Reading the interface between a minibinder and a GIY-YIG nuclease

The binder covers a surface of strands, neighbouring helices and loops on a GIY-YIG nuclease family protein from Alteromonadaceae, where hydrophobic side chains lie among charged ones. The binder is a helical design of 84 residues. None of these designs has been made or tested, and both their structures and their outcomes are computed.

Target sequence: MVEKQWSIYMIENRLGMNYCGICTDLSRRFYEHASNSKRCAKALRGKGPLVLKYAAIVGDHSSALKLEYWFKKQSRTTKLKIIKGQLNLPSDPIKVEQSQLNELQQQIENKLMKGTSPDT

Starting binder: NNEPVSEEEFLRLAMEMGRVLVAFLRGRESAEAANRAANEILIAVEGDLDLYFKVFALAHAISDVPPETPQEEYEAWFREVLAQ

Computed backbone of the complex, before any changes:
């Protein structure tokens, strides 16, 4: 039996609006959003550039889903405090360090450049 | 035994996941049942990225269902999500 480890993540779009999702492969999921692919969430489609602002390793699917559900019900002020590290998520999942998020963002941005024309 | 999931079987599993996970979020179902329903469909769609995406889209829709939404209403919404 293959058990997947789920992460929760938060993305900021060009308009400063936040999106929350869960996934088992953060790099692949962010690429799907950032490339504006058919697999990009409707709420993010066409609203790049996208910034991966937060991620945390949660565990099983039900725990991640419950945390996503809880987060989506919070005020914008509370959401921003959590993203900035001024408040913790319930259950205290294992936060992905900002340097790791920055590195993932850069790798994805490099991939997107190779999939398009050189500098315009 | 190694056959790809049929469209009919996928829809059945996805709608079952939807019902079980909404009940879980409403405090009417166990985490064990929620994990089992999600794992069953994820196993069935393994290797098919388009179906895997639909499971993601459904999970996202499930987390957006308002607390008082009747089952017939959110199931209709889930079918629309899966039809994308």
């Amino acid at each position: 039996m293959v058990e997947k480890q789920w992460s929760i993540y938060m993305i900021e779009n060009r308009l400063g609006m936040n999106y929350c999702g869960i996934c088992t492969d953060l790099s692949r999921r962010f690429y799907e959003h950032a490339s504006n692919s058919k697999r990009c969430a409707k709420a993010l489609r066409g609203k790049g550039p996208l910034v991966l602002k937060y991620a945390a390793i949660v565990g099983d699917h039900s725990s991640a889903l419950k945390l996503e559900y809880w987060f989506k019900k919070q005020s914008r002020t509370t959401k921003l405090k959590i993203i900035k590290g001024q408040l913790n998520l319930p259950s205290d999942p294992i936060k992905v360090e900002q340097s790791q998020l920055n590195e993932l963002q850069q790798q994805i941005e490099n991939k997107l450049m190779k999939g398009t024309s050189p500098d315009t | 035994n190694n056959e790809p999931v049929s469209e009919e079987e996928f829809l059945r599993l996805a709608m079952e996941m939807g019902r079980v996970l909404v009940a879980f979020l409403r405090g009417r179902e166990s985490a064990e049942a929620a994990n089992r329903a999600a794992n069953e469909i994820l196993i069935a769609v393994e290797g098919d990225l388009d179906l895997y995406f639909k499971v993601f889209a459904l999970a996202h829709a499930i987390s957006d269902v308002p607390p008082e939404t009747p089952q017939e209403e959110y199931e209709a919404w889930f079918r629309e999500v899966l039809a994308q």

Each trial mutates the parent sequence, meaning the best design so far, and is compared with it. Residues belong to the binder unless marked as the target's.

Q: What does I43N, in helix 2, do?

A: Predicted binding is about the same, and the parent sequence stays. I43 has no steady contact with the target, and asparagine only grazes target M1.

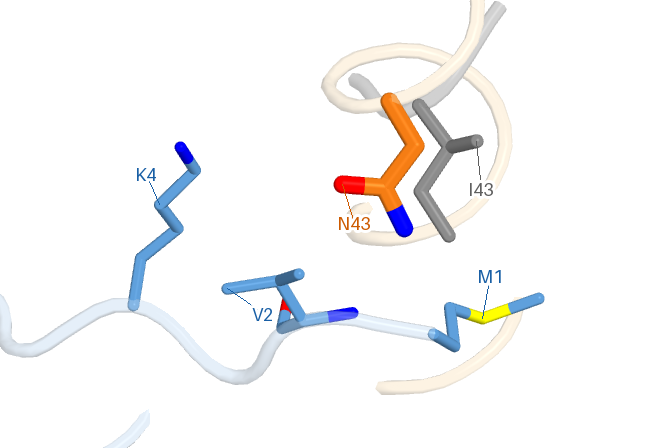
I43N near target M1, V2 and K4, with the old side chain in gray, the new one in orange and target residues in blue. These views use one predicted model apiece and draw its polar contacts as dashes; the discussion ignores those that don't recur across predictions.

Q: How does H60D/Q84W fare?

A: The pair is expected to hurt and is dropped. H60, in helix 3, hydrogen-bonds to target Y19, E68 and K72, while the terminal Q84 just brushes target K42. The variant cannot be placed reliably on the target. Aspartate may be repelled by target E68, but this trial does not separate the mutations.

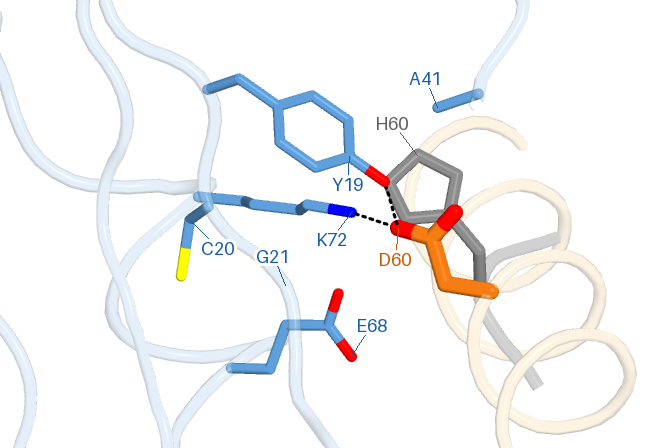
H60D with target Y19, E68 and K72 among its neighbours.

Q: What happens with A31E/F56N?

A: This variant is expected to be a weaker binder and is set aside. A31, in helix 2, hardly reaches target S62, whereas F56, in helix 3, rests against target W6 and R29. The new binding geometry is uncertain, and either mutation could be responsible.

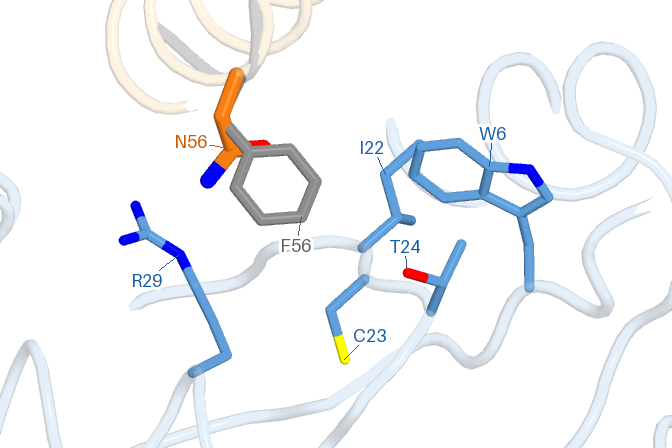
F56N, with the variant overlaid on the earlier design's pose, near target W6, T24 and R29.

Q: What about F56E alone?

A: It is predicted to stabilize the complex and enters the parent sequence. Where phenylalanine lies against target W6 and R29, glutamate forms salt bridges with target R28 and R29. L25 also gains contact with target K66. Pairing with the arginines probably outweighs the like charge of nearby target E32.

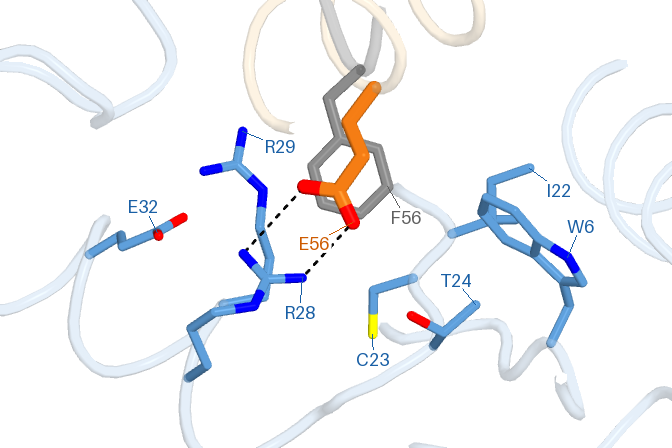
F56E beside target W6, R28, R29 and E32.

Q: How does I43N/H60S compare?

A: The pair is expected to help, and both mutations are carried forward. Position 43 touches target M1 before and after. Serine gives up histidine's hydrogen bonds to target Y19, E68 and K72 and only skims those residues, so the contacts do not explain the gain. The earlier neutral result for I43N points toward H60S, though it comes from a different parent sequence.

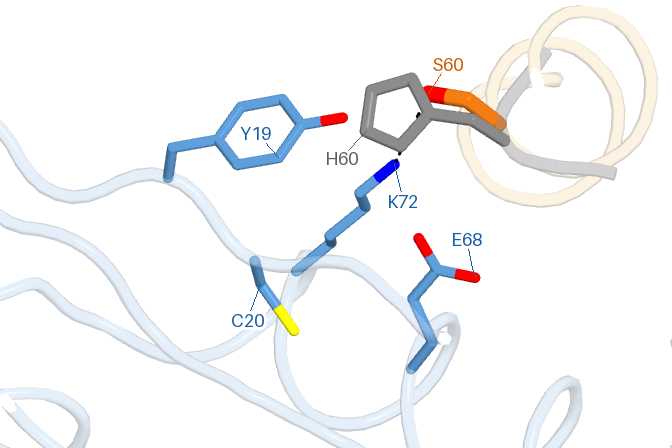
H60S beside target Y19, C20, E68 and K72.

Q: What is the effect of D50E, in helix 3?

A: It is predicted to destabilize the complex, so D50 stays. Aspartate makes salt bridges with target K38 and R39, but glutamate scarcely meets target R39. The charge is unchanged, which suggests that side-chain length matters against this loop.

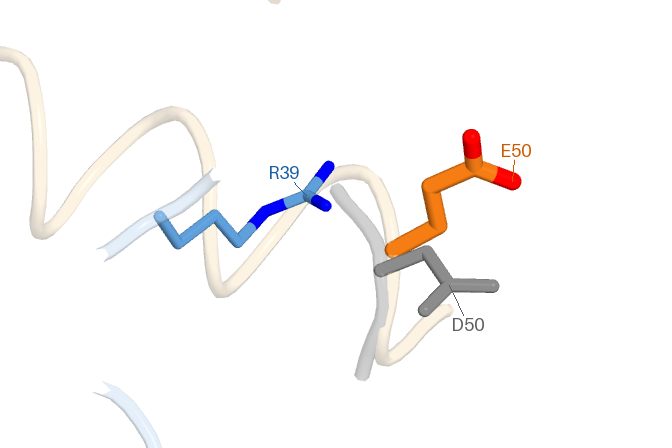
D50E near target R39, with the old binder overlaid on the new pose.

Q: What does L25S, in helix 1, do?

A: It is expected to hurt and is not kept. Leucine sits against target L65 and Y69, while serine finds no lasting partner. F24 gains contact with target L65 and E40 with target M1, but D64 loses its packing against target K72. A small polar group probably covers this hydrophobic patch poorly.

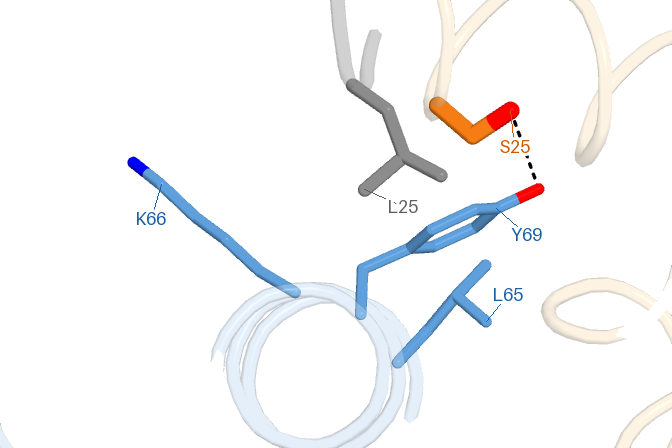
L25S facing target L65, K66 and Y69.

Q: How does A38R, in helix 2, fare?

A: A far weaker binder is expected, and the parent sequence stands. Alanine lies against target H61, and the arginine variant has no dependable modelled position. There may be too little room for a long, charged side chain.

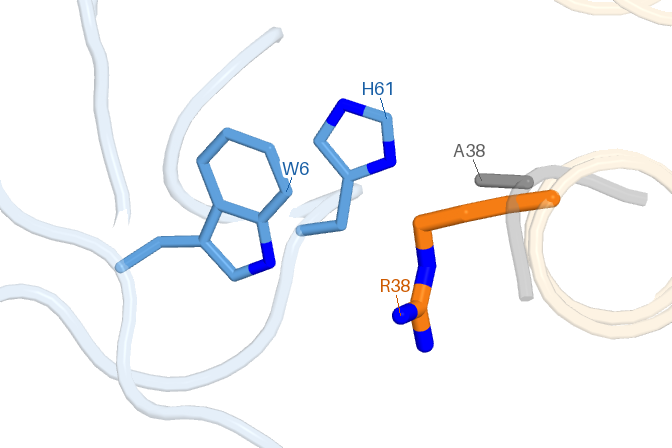
A38R beside target W6 and H61.

Q: What happens with D50Y/S63W, both in helix 3?

A: Together they are predicted to destabilize the complex greatly, and neither is kept. In the parent sequence, D50 pairs with target K38 and R39, while S63 touches target E68 and hydrogen-bonds to target K72. How the variant would sit is unclear. Lost charge, added bulk or both could be the cause.

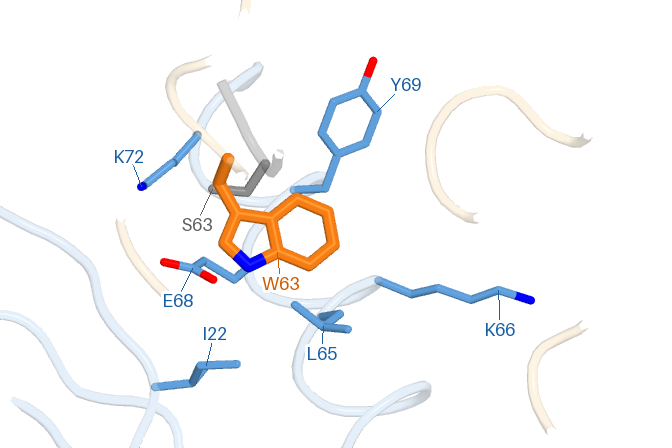
S63W among target L65, E68, Y69 and K72.

Q: What is the effect of F53A, in helix 3?

A: It is expected to help a great deal and joins the parent sequence. Alanine retains the contact with target R39. Farther along, A59 gains a backbone hydrogen bond to target H61, and S60 meets target I22. Removing the ring may let the helix settle more snugly.

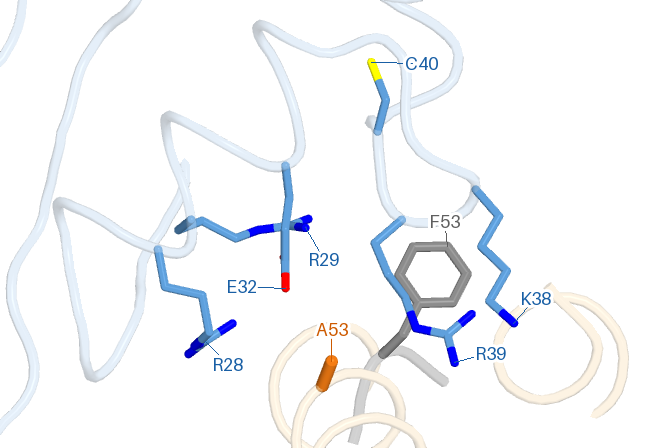
F53A near target R28, E32, K38 and R39.

Q: What about A53L?

A: Leucine is expected to hurt, so alanine remains. It reaches target R28 as well as R39, but N39 loses contact with target M1, and S60 loses a hydrogen bond to target E68. As with phenylalanine, bulk here seems to cost the binder its fit elsewhere.

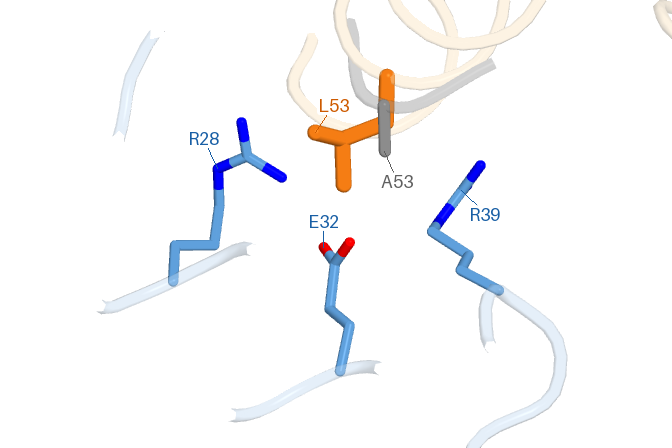
A53L beside target R28, E32 and R39.

Q: How does S63H compare?

A: The variant is expected to be a much weaker binder and is discarded. Histidine keeps serine's contacts with target E68 and Y69 but lacks its hydrogen bond to target K72. Also lost are the D64 salt bridge to target K72, the S60 hydrogen bond to target E68 and the A59 contact with target H61. The ring plausibly pushes this end of helix 3 out of place.

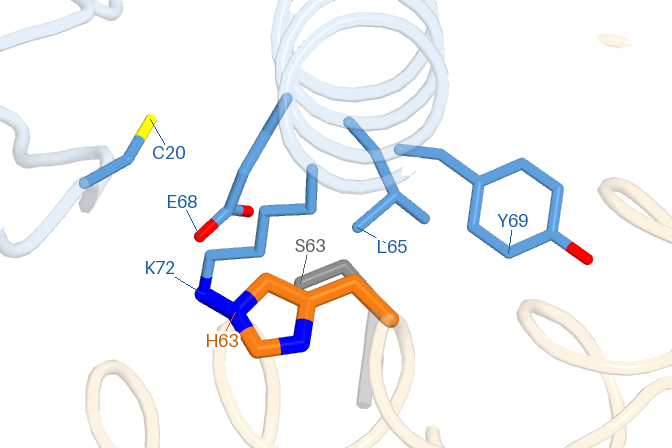
S63H among target L65, E68, Y69 and K72.

Q: What does the reversal N43I do?

A: Little change in binding is predicted, and N43 stays. Asparagine hydrogen-bonds to target K4 and the backbone of target V2. Isoleucine instead leans on target M1 and V2, while N39 loses contact with target M1. Either way of meeting the target's N-terminus appears adequate, which again points to H60S in the earlier pair.

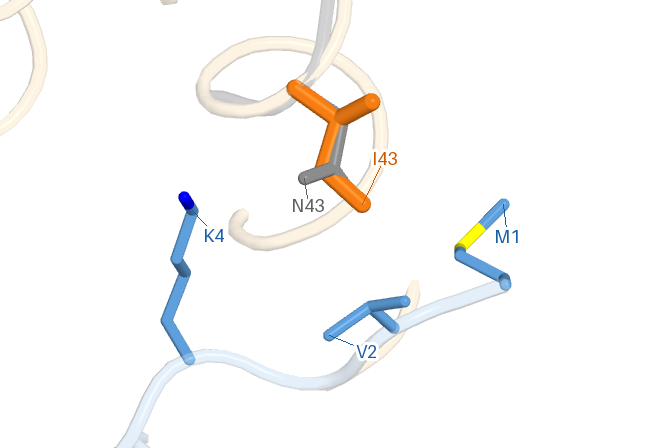
N43I near target M1, V2 and K4.

Q: What happens with L21G, in helix 1?

A: A stronger binder is expected, and it becomes the parent sequence. Leucine contacts target H61 and L65, whereas glycine barely reaches the latter. N39, L49 and Y52 gain contacts with target E3, R39 and R28, respectively. Meanwhile, N43 loses its packing with target V2 and hydrogen bond to target K4, and A59 loses its backbone hydrogen bond to target H61. The local contacts do not explain the gain, which may come from a shift in how the binder sits.

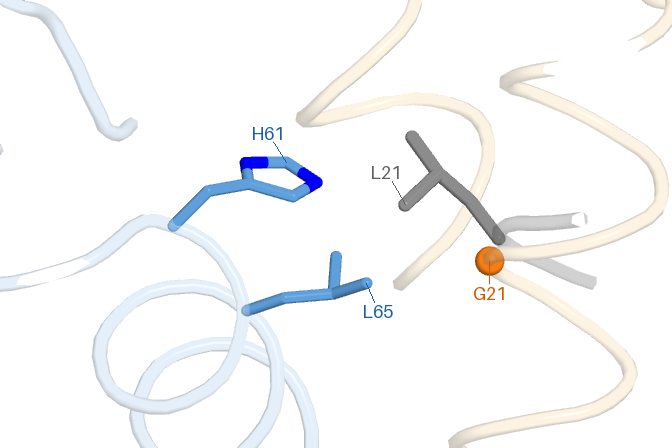
L21G facing target H61 and L65.

Q: How does S63A fare?

A: It is predicted to leave the complex about as stable, so serine is retained. Alanine still nestles against target E68 and Y69 but cannot make serine's hydrogen bonds to target E68 and K72. E56 also loses packing with target R29. Set beside histidine, this suggests that small size matters more here than the hydroxyl group.

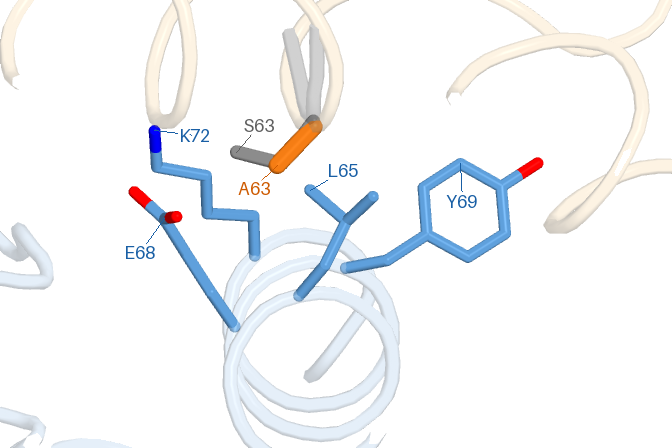
S63A among target L65, E68, Y69 and K72.

Q: What is the effect of N43F/A59H?

A: The pair is expected to hurt and is left out. Phenylalanine loses the hydrogen bond to the backbone of target V2 and makes no steady contact. Histidine, in helix 3, keeps alanine's contacts with target W6 and I22 and adds a hydrogen bond to target H61. L25 and S60 gain contacts with target K66 and K72, but N39 parts from target E3, and L42 and E46 lose their links to target K4. Losses along the target's N-terminus may outweigh the gains, though neither mutation can be singled out.

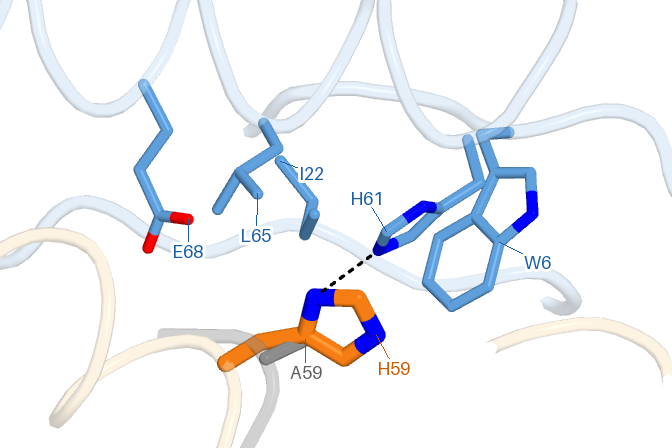
A59H near target W6, I22 and H61.

The best design overall carries L21G/I43N/F53A/F56E/H60S. It is expected to be a far stronger binder than the start, and its interface is modelled with confidence.

Final binder: NNEPVSEEEFLRLAMEMGRVGVAFLRGRESAEAANRAANEILNAVEGDLDLYAKVEALASAISDVPPETPQEEYEAWFREVLAQ

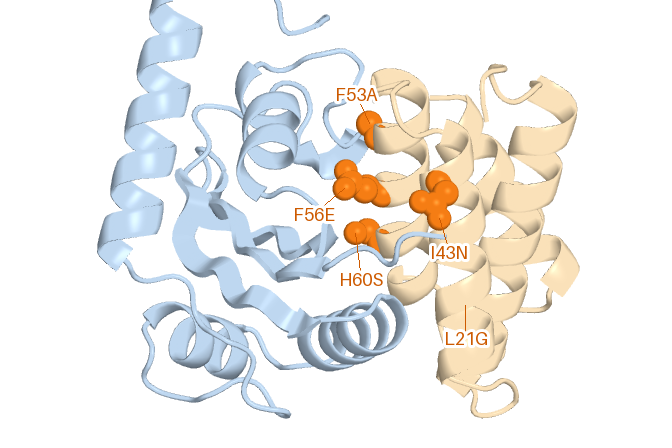
The final complex, with the target in pale blue, the binder in pale orange and side chains that differ from the start as orange spheres.

Against this target, the predictions favor acidic side chains on helix 3 facing the basic patches: glutamate at 56 for target R28 and R29, and aspartate rather than glutamate at 50 for target K38 and R39. They also favor hydrophobic leucine over serine at 25, against target L65 and Y69. The modelled interface further includes F24 against target S62 and K66, hydrogen bonds from N35 to target D60 and S62, and salt bridges from E46 and D64 to target K4 and K72, although no trial varies these positions.

Elsewhere, the predictions favor small residues: glycine at 21, alanine at 38 and 53, serine or alanine at 63, and probably serine at 60. Position 43 accepts asparagine or isoleucine. They argue against bulk at 38, 53 and 63, even where a larger side chain adds a contact of its own.